An arginine, set among leucines on a helix beside a β-strand, marked the site examined here on the FeoA-like domain-containing protein of a Bacillota ferrous iron transporter. The binder was a 121-residue nanobody. All structures and binding effects described below were predicted by computation, and none was measured.

Target sequence: MPLSMCQIGSTVILKDFMLSPELINRLYCLGMIKGAFIKVISVEYNGPMTIELLGSKIALGYDIISNIQVVTSKYHS

Starting nanobody: EVQLLESGGGLVQPGGSLRLSCAASGFTFSDHVMSWVRQAPGKGPEWVSGIHGSSGTPYYAASVKGRFTISRDNSKNTLYLQMNSLRAEDTAVYYCAREAITRDYSWGSPRGQGTLVTVSS

Predicted structure:
């Protein structure tokens, strides 16, 4: 599912990108590699999403988060 | 209110070094990925480097990797950029910002006034 559809407070796992190679490389350098855990901190209406990655907050534009594929975090139980 | 104040720019010869500083206030500095972005005269902004808040893990644009070192002191709310082996193409106004990634290469807002680095013989 797209990262843009994730609820605030959820933790998801990065699966794939549908972005230009340049943007993918910048996100890779940031630590957004396949299998990375992403926590959704806040979402502005039609605006950026703030995520937590490797313990640090980063803002991502809607045009970025709608093109990042994630899977739900595995079971709590 | 978020405030960012860059300093340390100046005139330097090719091959020289400069260290930039950015004083931050109005937010929890250690929680945020911070970045340096530069803008050369007549050109659009170019992302230079970023650094994670808690881990301090740095990352760099290919054009500066191996020459520039980003660092932070979370106790002083200060971001740094050590620039070595400077080249004429590094001439730009350098801005610090909270990291924000968009398709149009816009950068975090607000930002400071910038500090001018001129590399010329």

Residues were numbered sequentially along each chain, without an antibody numbering scheme. In the starting model, binder D31 and V33 formed backbone hydrogen bonds with target K57, while binder E99 and I101 did so with target A59. Each variant was compared with the baseline, the best design up to that point.

In trial 1, with I101T installed in CDR3, the nanobody was predicted to be a far inferior binder. The isoleucine had rested against target L27, L60 and I64, and the variant could not be placed reliably. Threonine was probably too small and polar for that hydrophobic patch.

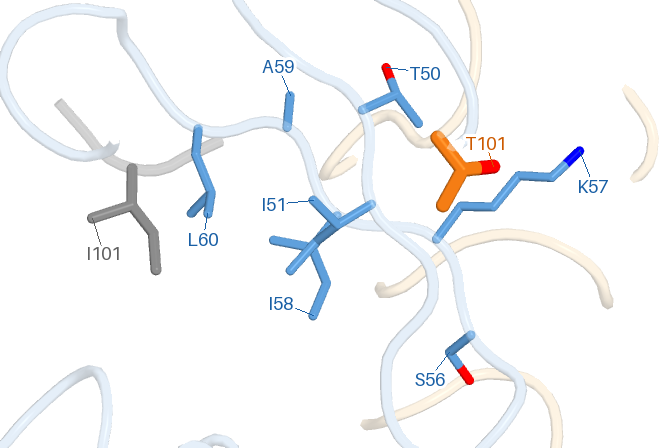
I101T overlaid on the baseline pose near target I58, A59 and L60, with the old side chain gray, the new one orange and target residues blue. Only one of the repeated predictions is pictured each time, with dashes for its possible hydrogen bonds; a bond that most other predictions lack is treated as absent in the text.

Trial 2 evaluated I101Y+T102I, which was modelled to bind much more weakly than the baseline. No dependable pose emerged. Because binder T102 had only grazed the target, a poor fit of the bulky tyrosine seemed the likelier cause, although the mutations were not separated.

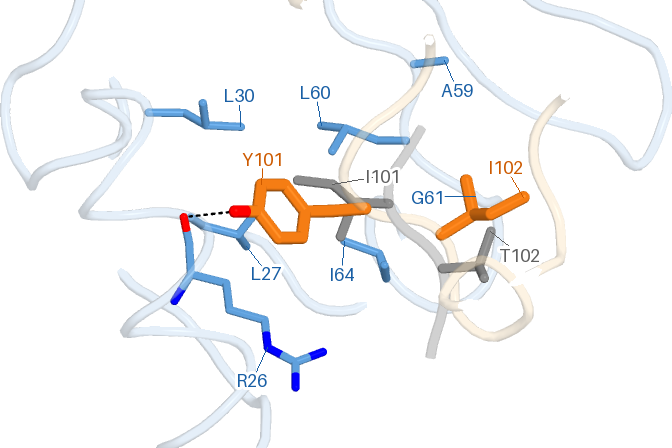
I101Y+T102I with target R26, L27, L30, L60 and I64.

In trial 3, the computed effect of T102V+D104S was about neutral, and the baseline was kept. Valine, like threonine, brushed target G61, D63 and I64, while serine gave up only a faint contact with target D63. Both positions appeared peripheral.

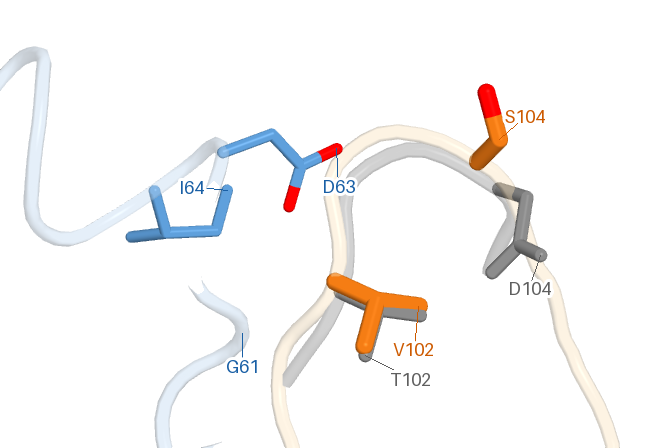
T102V+D104S with target G61, D63 and I64.

Following G53V+E99D in trial 4, the nanobody was expected to bind far less tightly. Binder G53 had hydrogen-bonded through its backbone to target S56, and E99 had formed a salt bridge with the helix arginine, target R26. The variant's placement was uncertain. Valine may have crowded CDR2, or the shorter aspartate may have fallen short of the arginine.

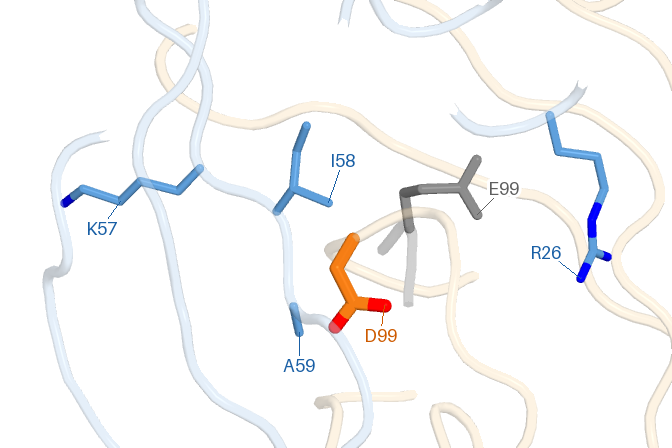
E99D with target R26, K57, I58 and A59.

Introducing I101Q in trial 5 greatly loosened the predicted grip on the target. No reliable complex was obtained. Glutamine is longer than threonine yet also fared badly, suggesting that the target's leucine-rich patch disfavored polarity as such.

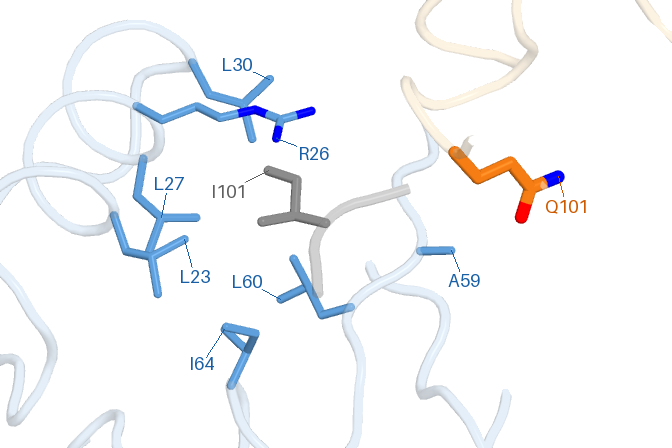
I101Q overlaid on the baseline pose, with target L23, L27, L60 and I64.

After H32Y in trial 6, the nanobody showed a gain in predicted affinity and became the baseline. This CDR1 position lay against target K57 both before and after. The larger ring may have covered the lysine's aliphatic stem better, though the unchanged contacts did not establish this.

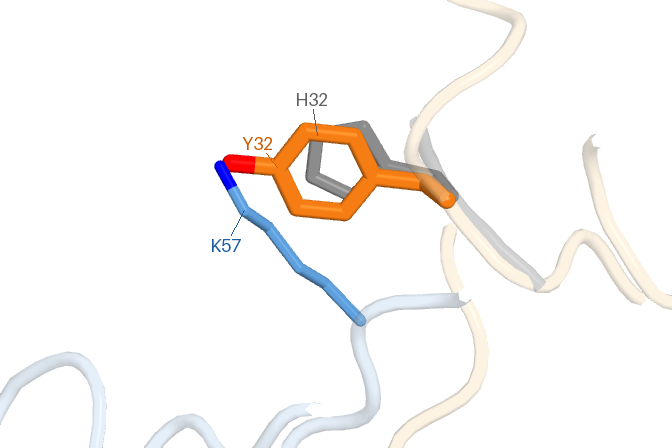
H32Y with target K57.

With H52Q installed in CDR2, the design in trial 7 was modelled as an inferior binder. Glutamine preserved the hydrogen bonds to target S56 and the backbone of target L30, but lost the histidine's packing against target L54 and S56. The flat ring evidently offered something beyond hydrogen bonding.

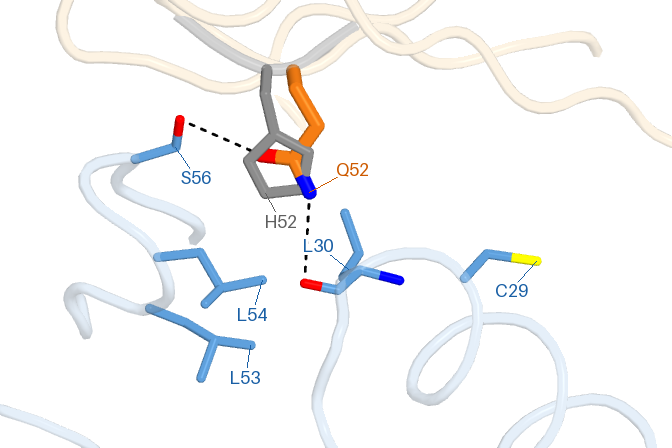
H52Q with target L30, L54 and S56.

Trial 8 tested Y32D, which was predicted to bind far more weakly. The ring that had lain against target K57 was gone, and no trustworthy pose remained. Although aspartate could in principle pair with lysine, this position appeared to need packing surface more than opposite charge.

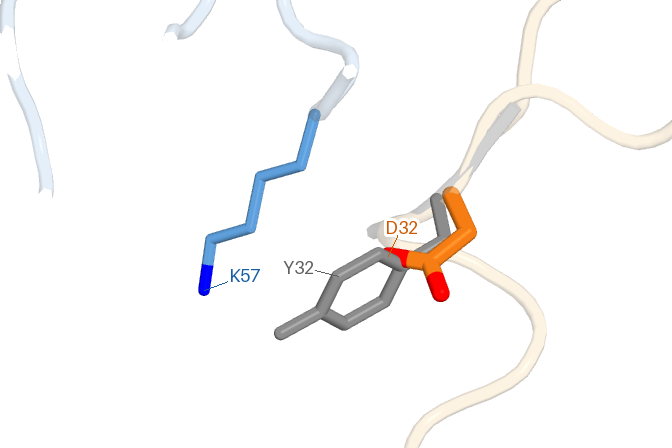
Y32D with target K57.

The computed effect of I101D in trial 9 was strongly detrimental. In the baseline, the isoleucine nestled among target R26, L27, L30, L60 and I64, whereas the variant had no well-defined position. Burying a carboxylate among leucines presumably cost more than the nearby arginine could repay.

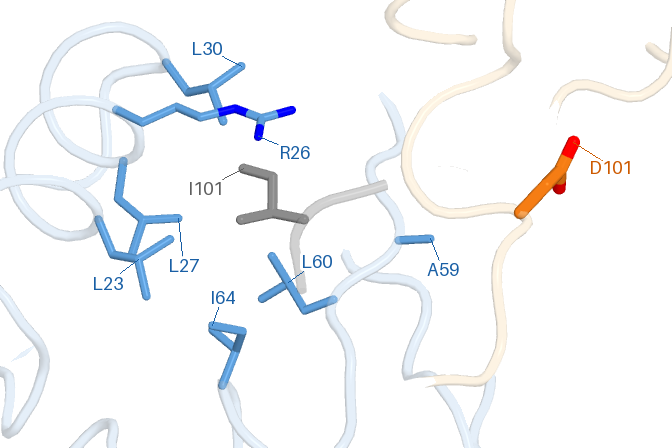
I101D overlaid on the baseline pose, with target R26, L27, L30, L60 and I64.

Following V33Q in trial 10, much weaker binding was expected. The CDR1 valine had packed against target I58 while pairing its backbone with target K57. The variant could not be positioned with confidence, perhaps because a longer, polar side chain did not fit so near the paired backbones.

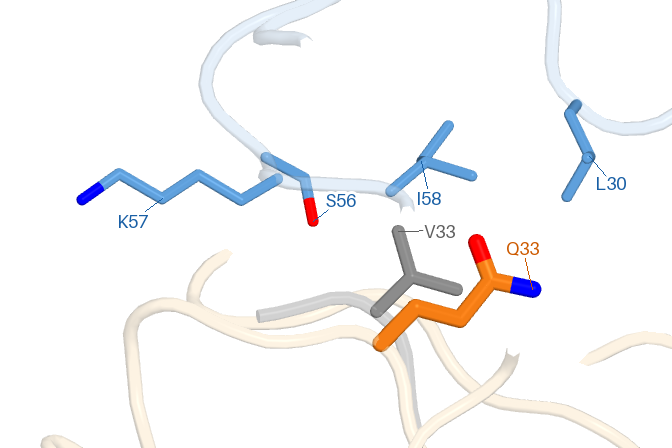
V33Q with target L30, S56, K57 and I58.

Grafting E99Y onto the baseline in trial 11 loosened its modelled grip. Tyrosine kept the backbone bond to target A59 and lay against target L30 and I58, and binder A100 gained contact with target A59. The salt bridge to target R26 was lost, however, and the added packing apparently did not compensate.

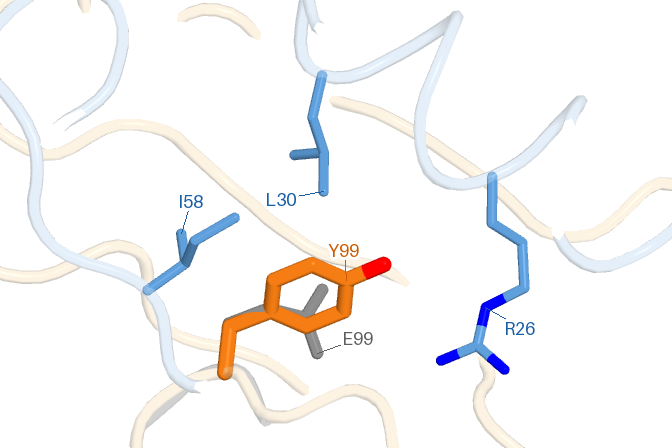
E99Y with target R26, L30 and I58.

After G53R+R103F in trial 12, the nanobody showed a loss in predicted affinity. Binder R53 added a hydrogen bond to the backbone of target G55, F103 reached target L19, L23 and I64, and both positions kept their backbone bonds. These richer contacts did not explain the loss, which could not be assigned to either mutation.

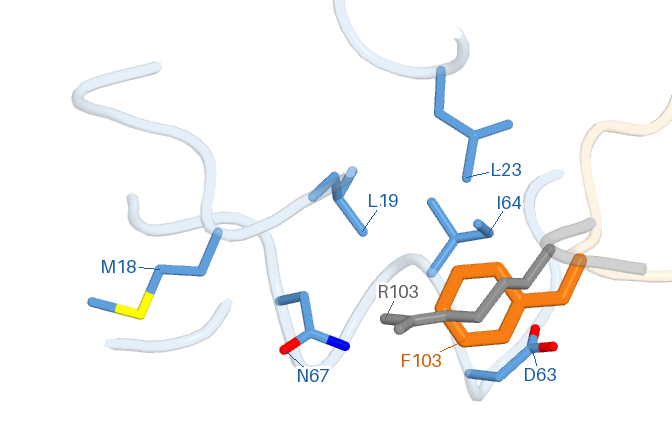
R103F with target L19, L23, D63 and I64.

In trial 13, with Y59A+W107M installed, the design was predicted to be a superior binder, and both mutations were carried forward. The CDR2 alanine still touched target C29 and L30, while M107 grazed target Y62, where tryptophan had made no steady contact. Binder E99 gained packing against target L30, and the A100 backbone bonded to target R26. The nanobody may have settled closer to the helix, but this trial alone could not apportion credit.

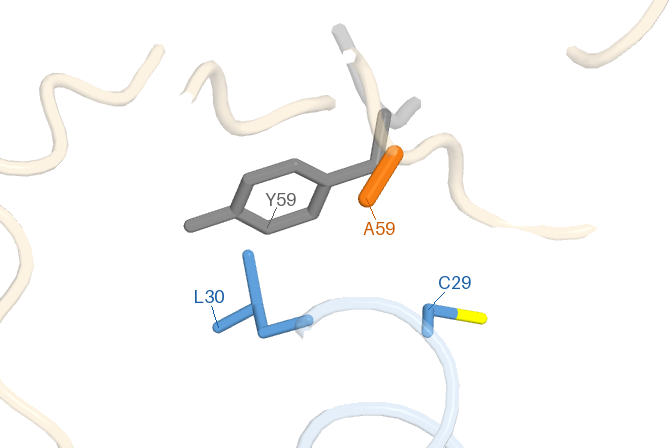
Y59A with target C29 and L30.

Trial 14 evaluated I101F+Y105I, which was computed to bind more weakly than the new baseline. Phenylalanine kept the backbone bonds and extended its contacts to target L23, L30 and I58. I105 pressed against target E22 and L23, which tyrosine had only skimmed. The patch thus seemed able to admit a nonpolar ring, but the contacts did not reveal why the pair fell short.

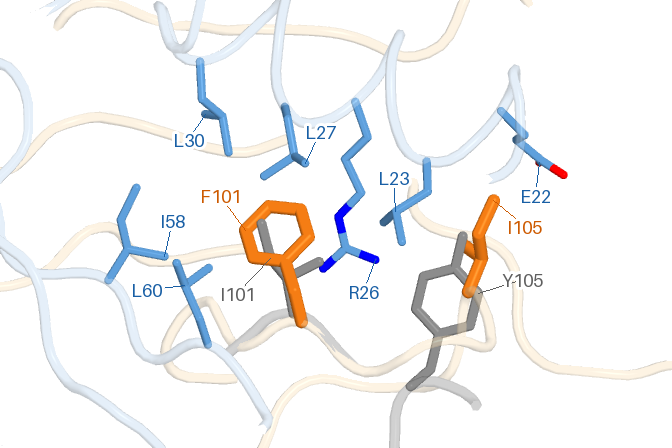
I101F+Y105I with target E22, L23, L27, L30 and L60.

In trial 15, the predicted effect of A59W in the binder was severely detrimental. Tryptophan still touched target C29 and L30 and added a hydrogen bond to the C29 backbone, but binder A100 lost its bond to target R26. The bulky indole plausibly propped the nanobody away from its earlier seating.

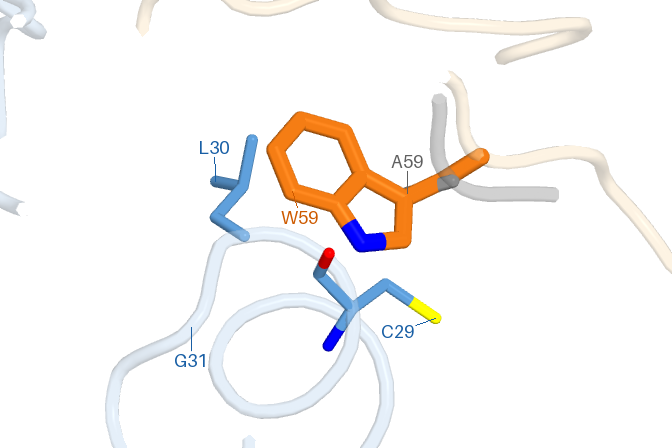
Binder A59W with target C29, L30 and G31.

Following Y32T+R103F in trial 16, the nanobody was expected to bind far less tightly. Threonine scarcely reached target K57, although binder D31 now packed there. Phenylalanine again met target L19, L23 and I64, but forfeited the salt bridge that R103 made with target D63 in this baseline. Either loss could have contributed.

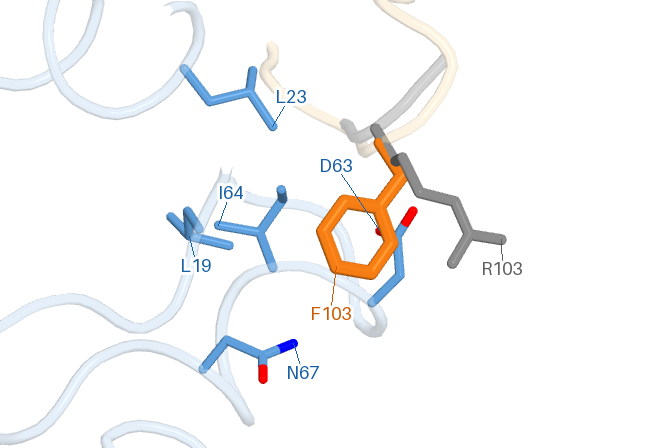
R103F with target L19, L23, D63 and I64.

In trial 17, restoring the binder's tyrosine through A59Y loosened the modelled grip. Contact with target C29 and L30 persisted, and binder V33 gained contact with L30, but the E99 packing and A100 bond acquired in trial 13 disappeared. Since M107 remained, this reversal isolated a benefit of alanine, consistent with a preference for a small side chain.

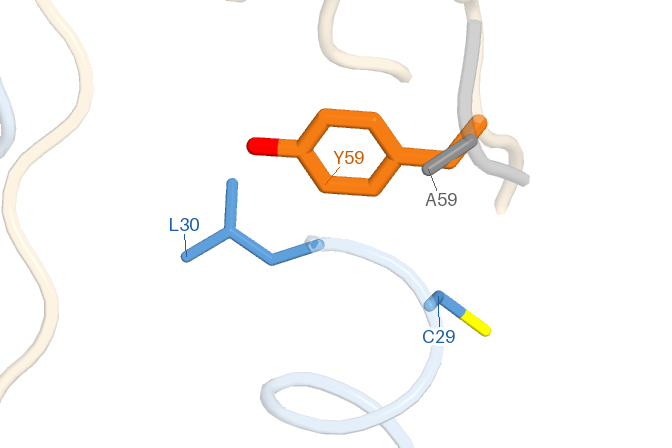
Binder A59Y with target C29 and L30.

After T102G in trial 18, the design showed a gain in computed affinity and became the baseline. Glycine only brushed target D63 and I64. Binder Y105 now rested on target G61, while R103 lost its salt bridge to target D63. As valine here had accompanied a neutral result, the gain may have come from glycine's backbone freedom letting CDR3 rearrange.

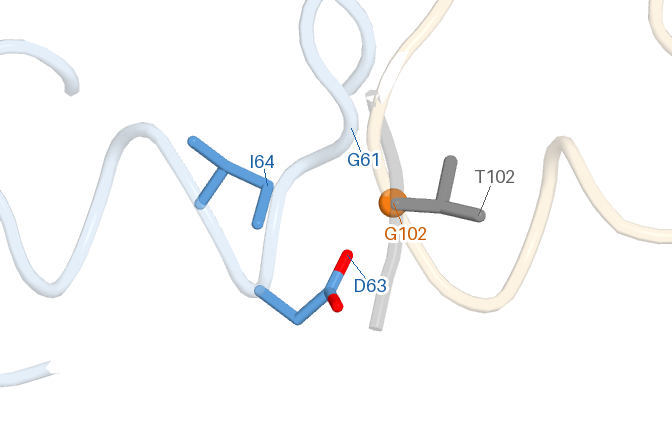
T102G with target G61, D63 and I64.

With E99W installed in trial 19, the nanobody was predicted to be a much poorer binder. Tryptophan lay against target L27, L30 and I58, but target R26 lost both its salt bridge and its bond to binder A100. Despite some new packing nearby, binder I101 also parted from target L60. As with tyrosine, aromatic bulk seemed a poor exchange for the charge pair.

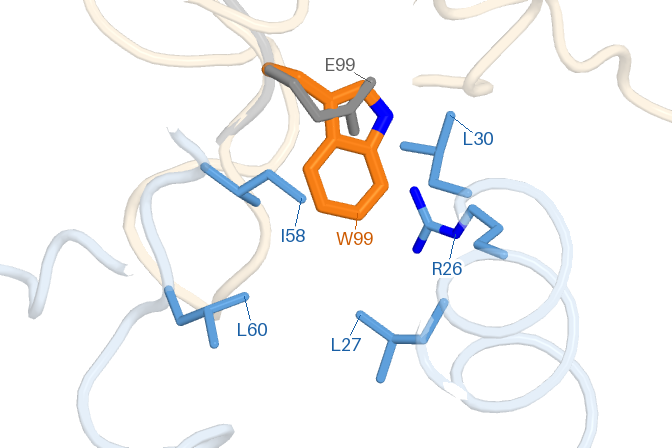
E99W with target R26, L27, L30, I58 and L60.

The best design overall was that of trial 18, which carried H32Y+Y59A+T102G+W107M. It ranked far above the start in predicted binding, and its interface was modelled with confidence.

Final sequence: EVQLLESGGGLVQPGGSLRLSCAASGFTFSDYVMSWVRQAPGKGPEWVSGIHGSSGTPAYAASVKGRFTISRDNSKNTLYLQMNSLRAEDTAVYYCAREAIGRDYSMGSPRGQGTLVTVSS

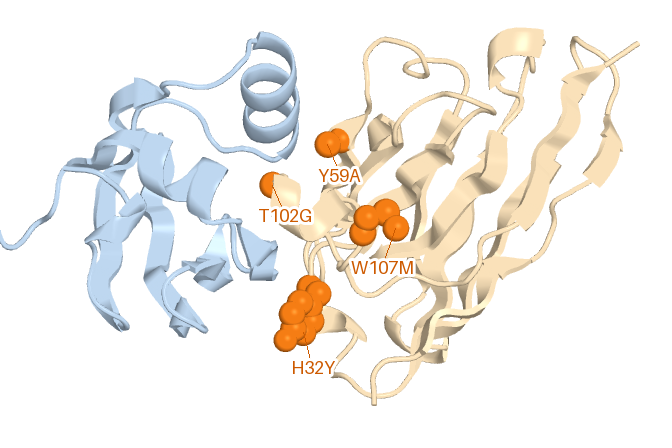
The final complex, with the target pale blue, the binder pale orange and side chains differing from the start as orange spheres.

Taken together, the predictions favored a binder that paired its backbone with target K57, A59 and G61 and flanked that pairing with closely fitted side chains. In CDR3, they favored isoleucine at 101 for the hydrophobic patch around target L27, L60 and I64, glutamate at 99 for target R26, and glycine at 102. In CDR1, they preferred tyrosine at 32 against target K57 and a compact valine at 33 against target I58. In CDR2, they preferred histidine at 52, which both packed and hydrogen-bonded, and alanine at 59 beside target C29 and L30. Support for binder G53, R103, Y105 and M107 was less direct, since these positions changed only in combination.

The predictions disfavored polar or charged residues at binder position 101, glutamine at 33 or 52, aspartate at 32, and large aromatics at 59 or 99. Several variants gained contacts yet lost predicted affinity, so extra contact alone was a poor guide to what this surface preferred.